A tyrosine on a loop, surrounded by other aromatic residues and several aspartates, marks the binding site on the target, an SMI1/KNR4 family protein. The binder is a helical miniprotein of 67 residues.

Target sequence, possibly one domain of the protein: MMEQQFILYLQQSDKLRSGYYTSLLPIYNNWEVKLKEVMNEIPELFKIIYSRISGTKYEIDNQIFMDFVPGFLLIHILEYHQNYLDLNKITNNLETKGIFYPIVRNYSSDFIAMDKDLNKIYLIYHDDPKIYLIHNDANKFLKTLNENYKQNVYFLDQDGYLDYNQDLEYKVAKEINKDIDFWFE

Starting binder sequence: MREISLRVLSGESFSNEELLALFRESFEEDPGRSRYALYFFDNMDEENKVRFARLFFKLEGRRYARQ

Computed backbone of the complex, before any changes:
Amino acid sequence: MMEQQFILYLQQSDKLRSGYYTSLLPIYNNWEVKLKEVMNEIPELFKIIYSRISGTKYEIDNQIFMDFVPGFLLIHILEYHQNYLDLNKITNNLETKGIFYPIVRNYSSDFIAMDKDLNKIYLIYHDDPKIYLIHNDANKFLKTLNENYKQNVYFLDQDGYLDYNQDLEYKVAKEINKDIDFWFE
Amino acid sequence: MREISLRVLSGESFSNEELLALFRESFEEDPGRSRYALYFFDNMDEENKVRFARLFFKLEGRRYARQ
Repeated sequence: MMEQQFILYLQQSDKLRSGYYTSLLPIYNNWEVKLKEVMNEIPELFKIIYSRISGTKYEIDNQIFMDFVPGFLLIHILEYHQNYLDLNKITNNLETKGIFYPIVRNYSSDFIAMDKDLNKIYLIYHDDPKIYLIHNDANKFLKTLNENYKQNVYFLDQDGYLDYNQDLEYKVAKEINKDIDFWFE
Repeated sequence: MREISLRVLSGESFSNEELLALFRESFEEDPGRSRYALYFFDNMDEENKVRFARLFFKLEGRRYARQ
């Protein structure tokens, strides 16, 4: 189930980077209110995440803990509303149809996000009107993420920062997301 | 930017100074990118600045390699 998959992510990621789980704390007691500022109904993924941790603030003190996945930080609950506005301004400017709930962002204003209507997971670049379907649902997102840790797609570089093997990432993602063209190009 | 990003993705070596200058140029010449990120970048440890620039180009190279 998704909850067990997220707990596994927290365990695996903290094993690789000791202290990472603690860096995502504390839980913000009013997380549901914060999400309701932009969501009429909160998708299960966001309940699972923000009931357990708060994410990574854009200006984090310990930069080894910046990455939820290489290059992207998990949006902090206190910054969620602004990140929602940022993402949906980008998609409006690019004339991309739909409303998107951000999950992670990089410092280049690109996002991995869930669409409101079907809860599919997309990679969205700030300068590309095409959005890229990467997972059919949050369960596939979490399973792929966990398998990346298990298969050492993610690893630490010589300075202790999170890095990844792109070829292995595609191999892992193909097996879990067999019907998604993104992983087969 | 395409050429440089693909070269970084392939593992080609750039001096730290070259990489940082190219990273800053990429952000300053793209109005869709966050100016706040440059303030954050400028206040990072030197080691982390180079890491971010390299990871930025590696991720951009992935986009271009898909074409």

That tyrosine is target Y107, and binder F27, A37, F40 and F52 initially lie against it. Every structure here, and every gain, loss or lack of change in binding, is computed rather than measured. Substitutions are always in the binder, and each design is built from and compared with the reference, the best design so far.

D30→L/R63→F is strongly disfavored by the calculation. In the starting binder, loop residue D30 hydrogen-bonds to target H126, and R63 in helix 4 forms a salt bridge with target D127. Neither hydrophobic replacement can make such bonds, but the design cannot be placed reliably, so its contacts are unknown.

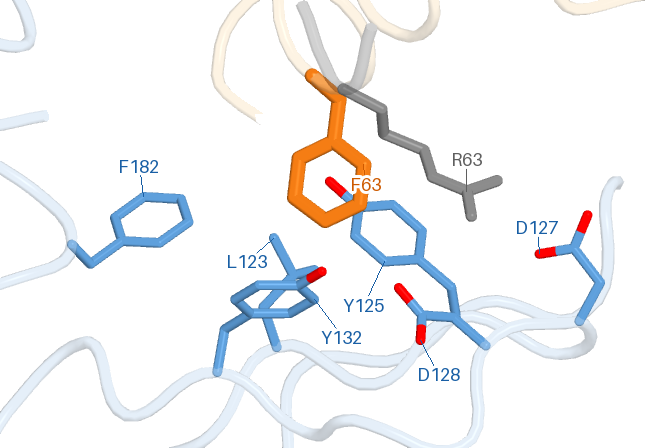
R63→F overlaid on the reference pose near target Y125 and D127, with the old side chain gray, the new one orange and target residues blue. These views use one predicted model apiece and draw its polar contacts as dashes; a bond that most other predictions lack is treated as absent in the text.

L9→I/F52→P is predicted to bind worse. Position 9 in helix 1 hardly reaches the target, whereas F52 in helix 4 rests on target M66 and Y107. Proline meets target Q63 instead and may distort the helix, making it the likelier cause.

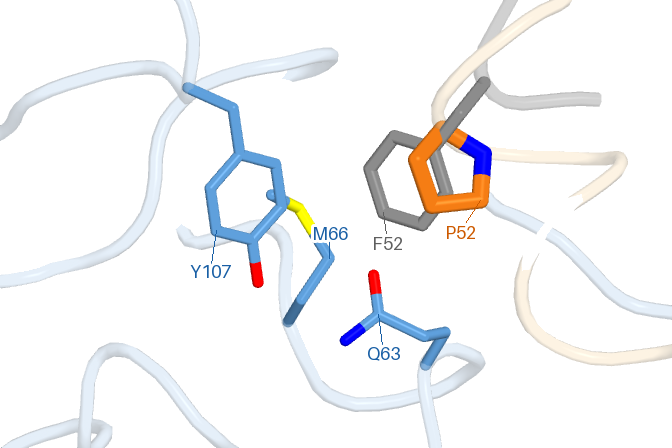
F52→P with target Q63, M66 and Y107.

R33→N/R66→K is predicted to impair binding severely. R33 in helix 3 hydrogen-bonds to target S108, and R66 in helix 4 pairs with target E185. Shorter side chains may miss these partners, though no dependable pose is available to show it.

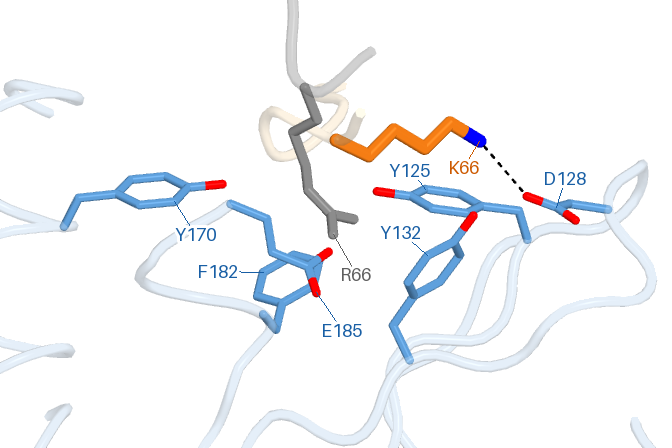
R66→K with target Y170, F182 and E185.

The calculation also strongly disfavors F52→D/R63→L. The binding mode is uncertain, but a carboxylate would plausibly be costly beside target M66 and Y107, and leucine cannot pair with target D127.

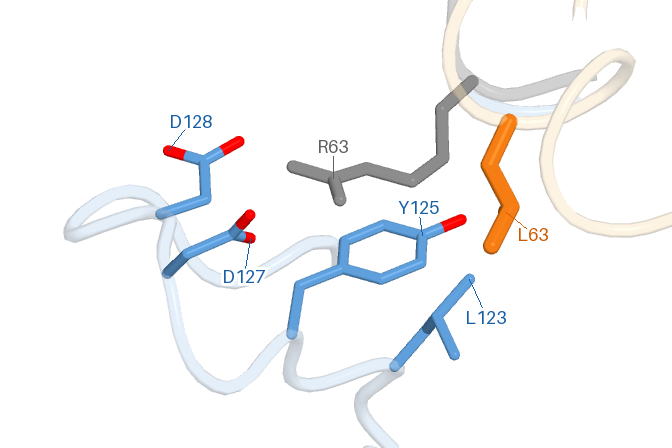
R63→L overlaid on the reference pose near target Y125 and D127.

R33→M/D45→P is predicted to bind worse. Methionine gives up the hydrogen bond to target S108 and only grazes H126. Loop position 45 has no lasting contact in either form, although proline could alter the binder's backbone.

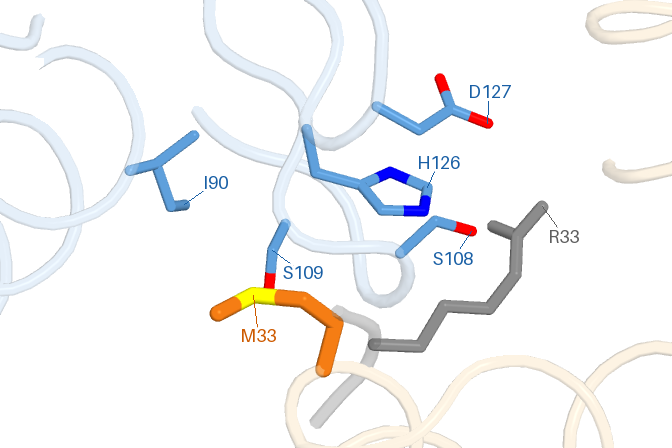
R33→M with target S108, S109 and H126.

N48→E/L55→Y, both in helix 4, is predicted to improve binding and becomes the reference. E48 stays against target Q63 without the earlier hydrogen bond. Where L55 simply touched target G71, Y55 lies against Y161 and L162 and hydrogen-bonds to D67 and the backbones of G71 and L162. A ring tipped with a hydroxyl seems suited to this partly polar surface, but the pose also shifts and neither substitution is tested alone.

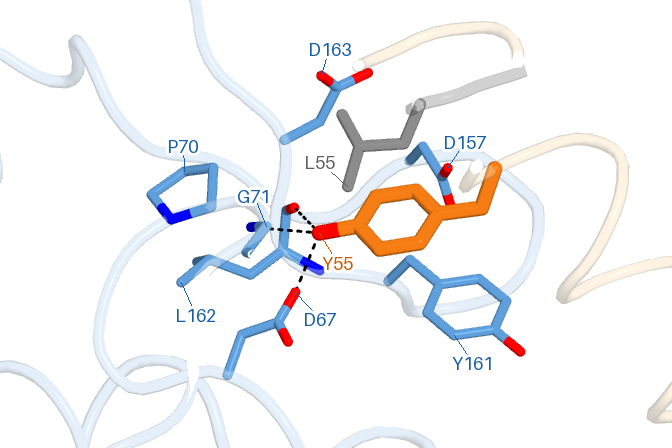
L55→Y with target D67, G71, Y161 and L162.

F40→S/R63→M is disfavored by the calculation. In helix 3, serine trades the ring's contacts with target I60, L73 and Y107 for a hydrogen bond to Q63. M63 keeps contact with target Y125 but loses the D127 salt bridge. Either loss could contribute.

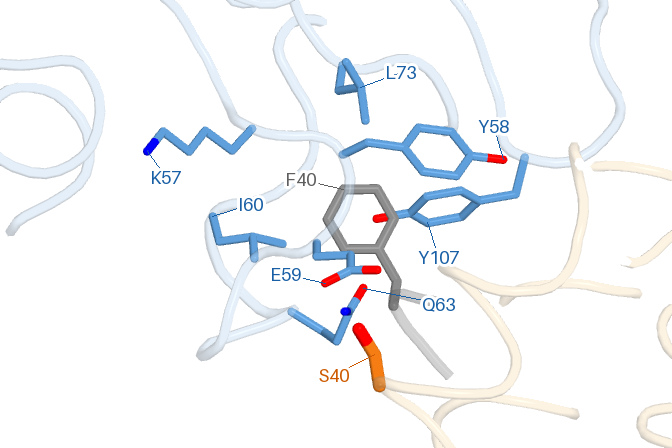
F40→S with target I60, Q63, L73 and Y107.

F40→Q/F56→Y leaves predicted binding about the same and is not kept. Q40 hydrogen-bonds to the backbone of target I60, and position 56 in helix 4 exchanges packing against target Y107 for a bond to S108. New polar contacts may offset the lost packing.

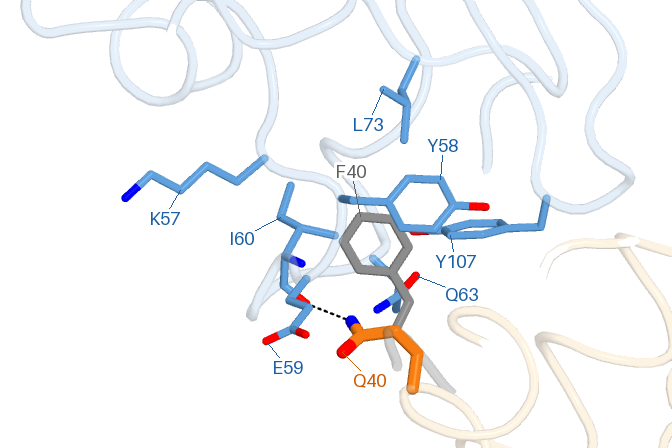
F40→Q with target I60, L73 and Y107.

R63→V/R66→Y is predicted to impair binding. V63 still touches target Y125 but cannot pair with D127, while Y66 leans on target Q166 in place of arginine's hydrogen bond to Y170. Packing apparently does not make up for these polar interactions.

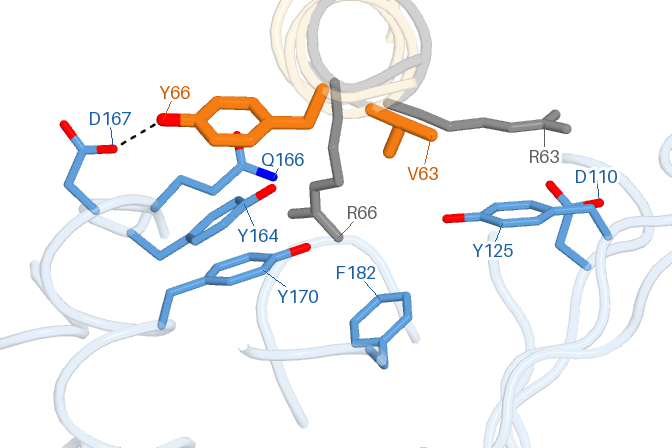
R63→V/R66→Y with target Y125, Q166 and Y170.

S34→Y/M44→R is favored by the calculation and is carried forward. Position 34 in helix 3, previously without a lasting contact, now reaches target S108. Loop residue 44 leaves target Q63 and M66 to hydrogen-bond with the backbone of D61, in an acidic stretch that may suit arginine. The contributions cannot be separated.

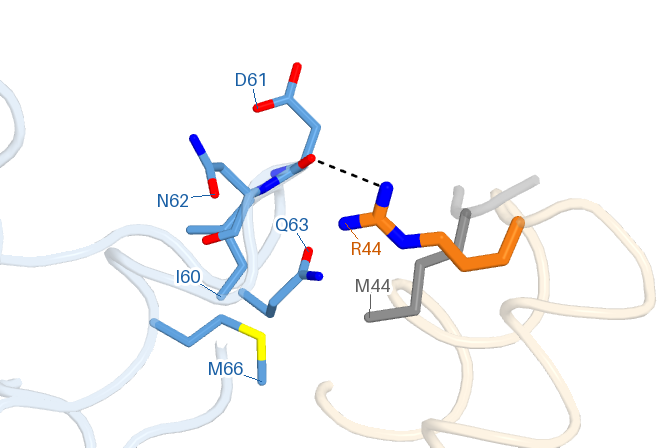
M44→R with target D61, Q63 and M66.

A37→F/R63→F is predicted to bind worse. F37 in helix 3 meets target Y107 more fully, and F63 settles against target F72, D110, L123 and Y125. However, the D127 salt bridge and binder R33's backbone hydrogen bonds disappear, which may outweigh the added packing.

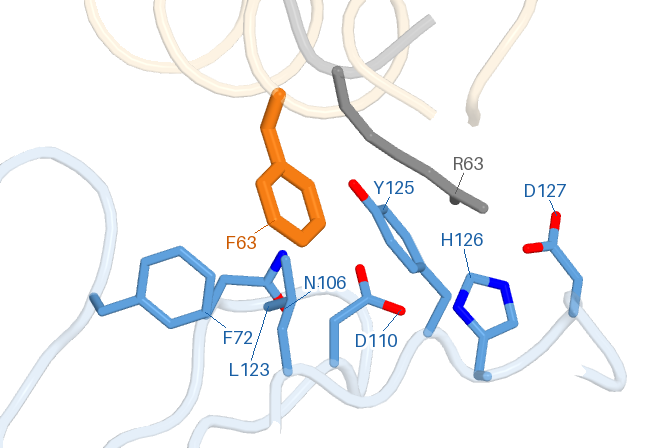
R63→F with target F72, L123, Y125 and D127.

L59→M/R62→Y, both in helix 4, is predicted to bind better and becomes the reference. M59 keeps target G71, leaves Y107 and adds P70 and D163. Y62 replaces a salt bridge to target D163 with a hydrogen bond, and both packs against and hydrogen-bonds to Y164 and Q166. Together, a flexible chain and a polar ring appear to fit this surface more closely.

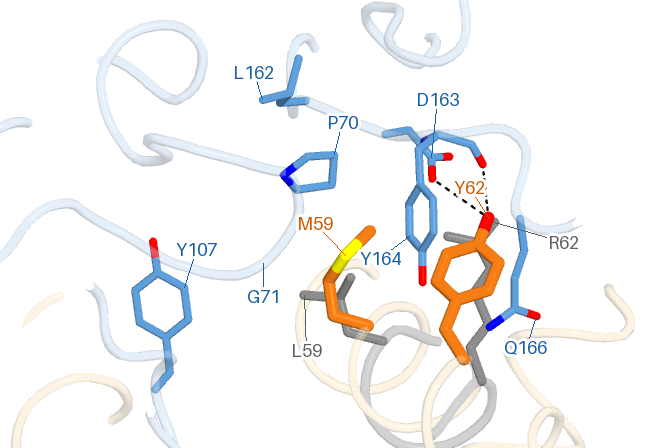
L59→M/R62→Y with target P70, G71, D163, Y164 and Q166.

The calculation disfavors R35→H/F56→E. Histidine in helix 3 loses the salt bridge to target D86, while E56 remains against target Y107. Both substitutions make the binder more negative, which probably suits this acidic site poorly.

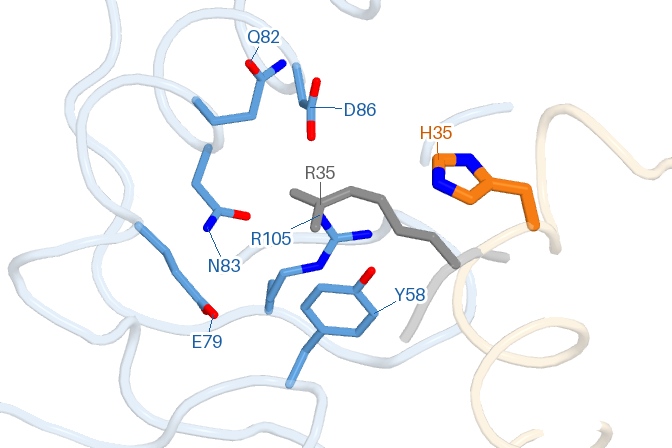
R35→H with target E79, D86 and R105.

E48→Q/R66→V is neutral in the calculation, and the reference stands. Position 48 is marginal to the interface either way. V66 touches target Q166 instead of Y170 and F182, suggesting that arginine is dispensable here.

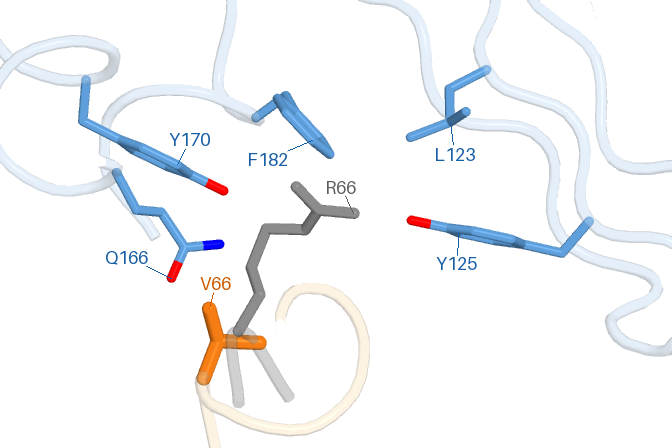
R66→V with target Q166, Y170 and F182.

S26→V/Y36→I has little effect on predicted binding and is not adopted. Position 26 in helix 2 stays off the interface. I36 in helix 3 loses target L73 and the hydrogen bond to N83, but its remaining contacts with Y58, R105 and Y107 may suffice.

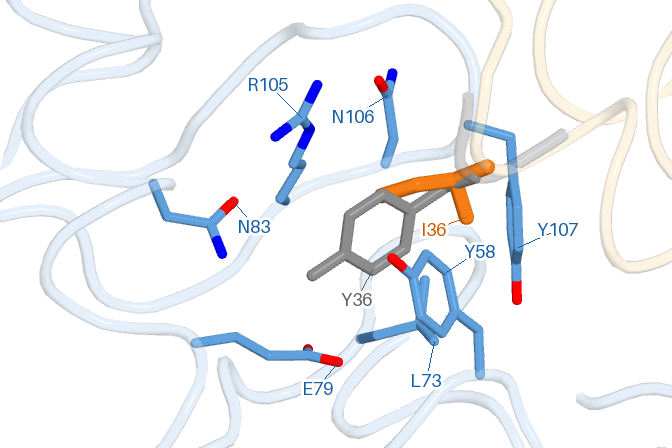
Y36→I with target Y58, N83, R105 and Y107.

E48→D/E60→L is predicted to bind about as well as the reference, which is retained. D48 only brushes target Y161. Leucine in helix 4 removes both a hydrogen bond to target S108 and a negative charge near D110, effects that may cancel.

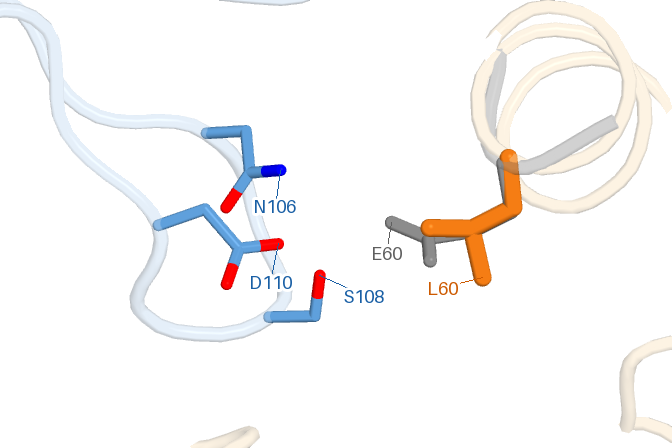
E60→L with target N106, S108 and D110.

A37→P/E48→Q is predicted to impair binding. P37 has less contact with target Y107 than alanine, and neighboring binder Y36 loses its bond to target N83. Since Q48 remains peripheral and appeared in a neutral design, disruption of helix 3 by proline is the likelier explanation.

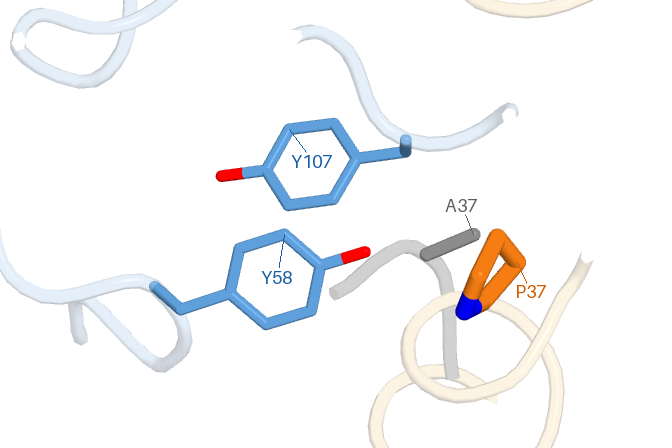
A37→P with target Y58 and Y107.

A37→W/R63→I is disfavored by the calculation. Tryptophan fails to hold alanine's contact with target Y107, perhaps for lack of room. I63 keeps target Y125 but forfeits the D127 salt bridge.

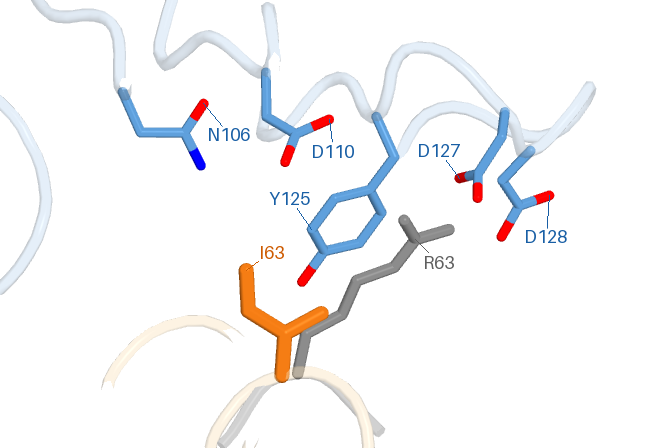
R63→I with target D110, Y125 and D127.

The best design overall carries S34→Y/M44→R/N48→E/L55→Y/L59→M/R62→Y. It is predicted to bind far better than the starting binder, and its interface is modelled with confidence.

Final binder sequence: MREISLRVLSGESFSNEELLALFRESFEEDPGRYRYALYFFDNRDEEEKVRFARYFFKMEGYRYARQ

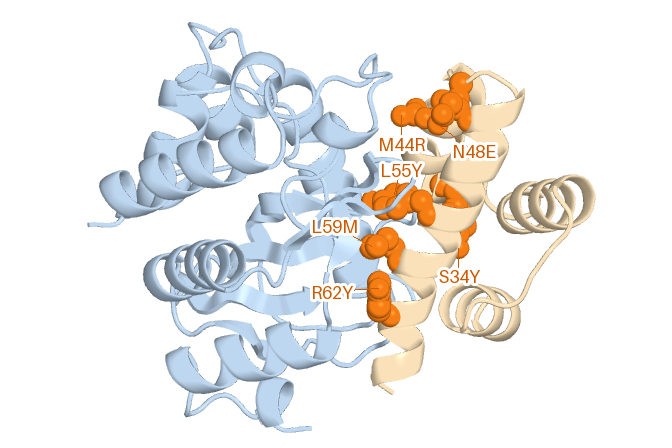
The final complex, with the target pale blue, the binder pale orange and side chains that differ from the start as orange spheres.

The predictions favor a binder whose helices 3 and 4 surround target Y107 with a small residue at 37 and large, mostly nonpolar ones at 36, 40, 52 and 56. They also favor tyrosines at 55 and 62, which combine packing with hydrogen bonds to target D67 and D163, along with methionine at 59 and tyrosine at 34. Each arrived with a second substitution, so individual roles are inferred. Binder R44 and E48 are retained but make no firm contact in the final model.

Around this core, the favored design sets basic residues against target aspartates: R35 with D86, R51 and R54 with D159, K58 with D157 and D163, and R63 with D127. Binder positions 48, 60 and 66 tolerate some change, as does 36 with isoleucine and the pair F40→Q/F56→Y. Every design that replaces binder R33 or R63 is disfavored, although neither is changed alone. The predictions also argue against proline in the contacting helices, bulky rings at 37, and acidic side chains at 52 or 56 facing target Y107.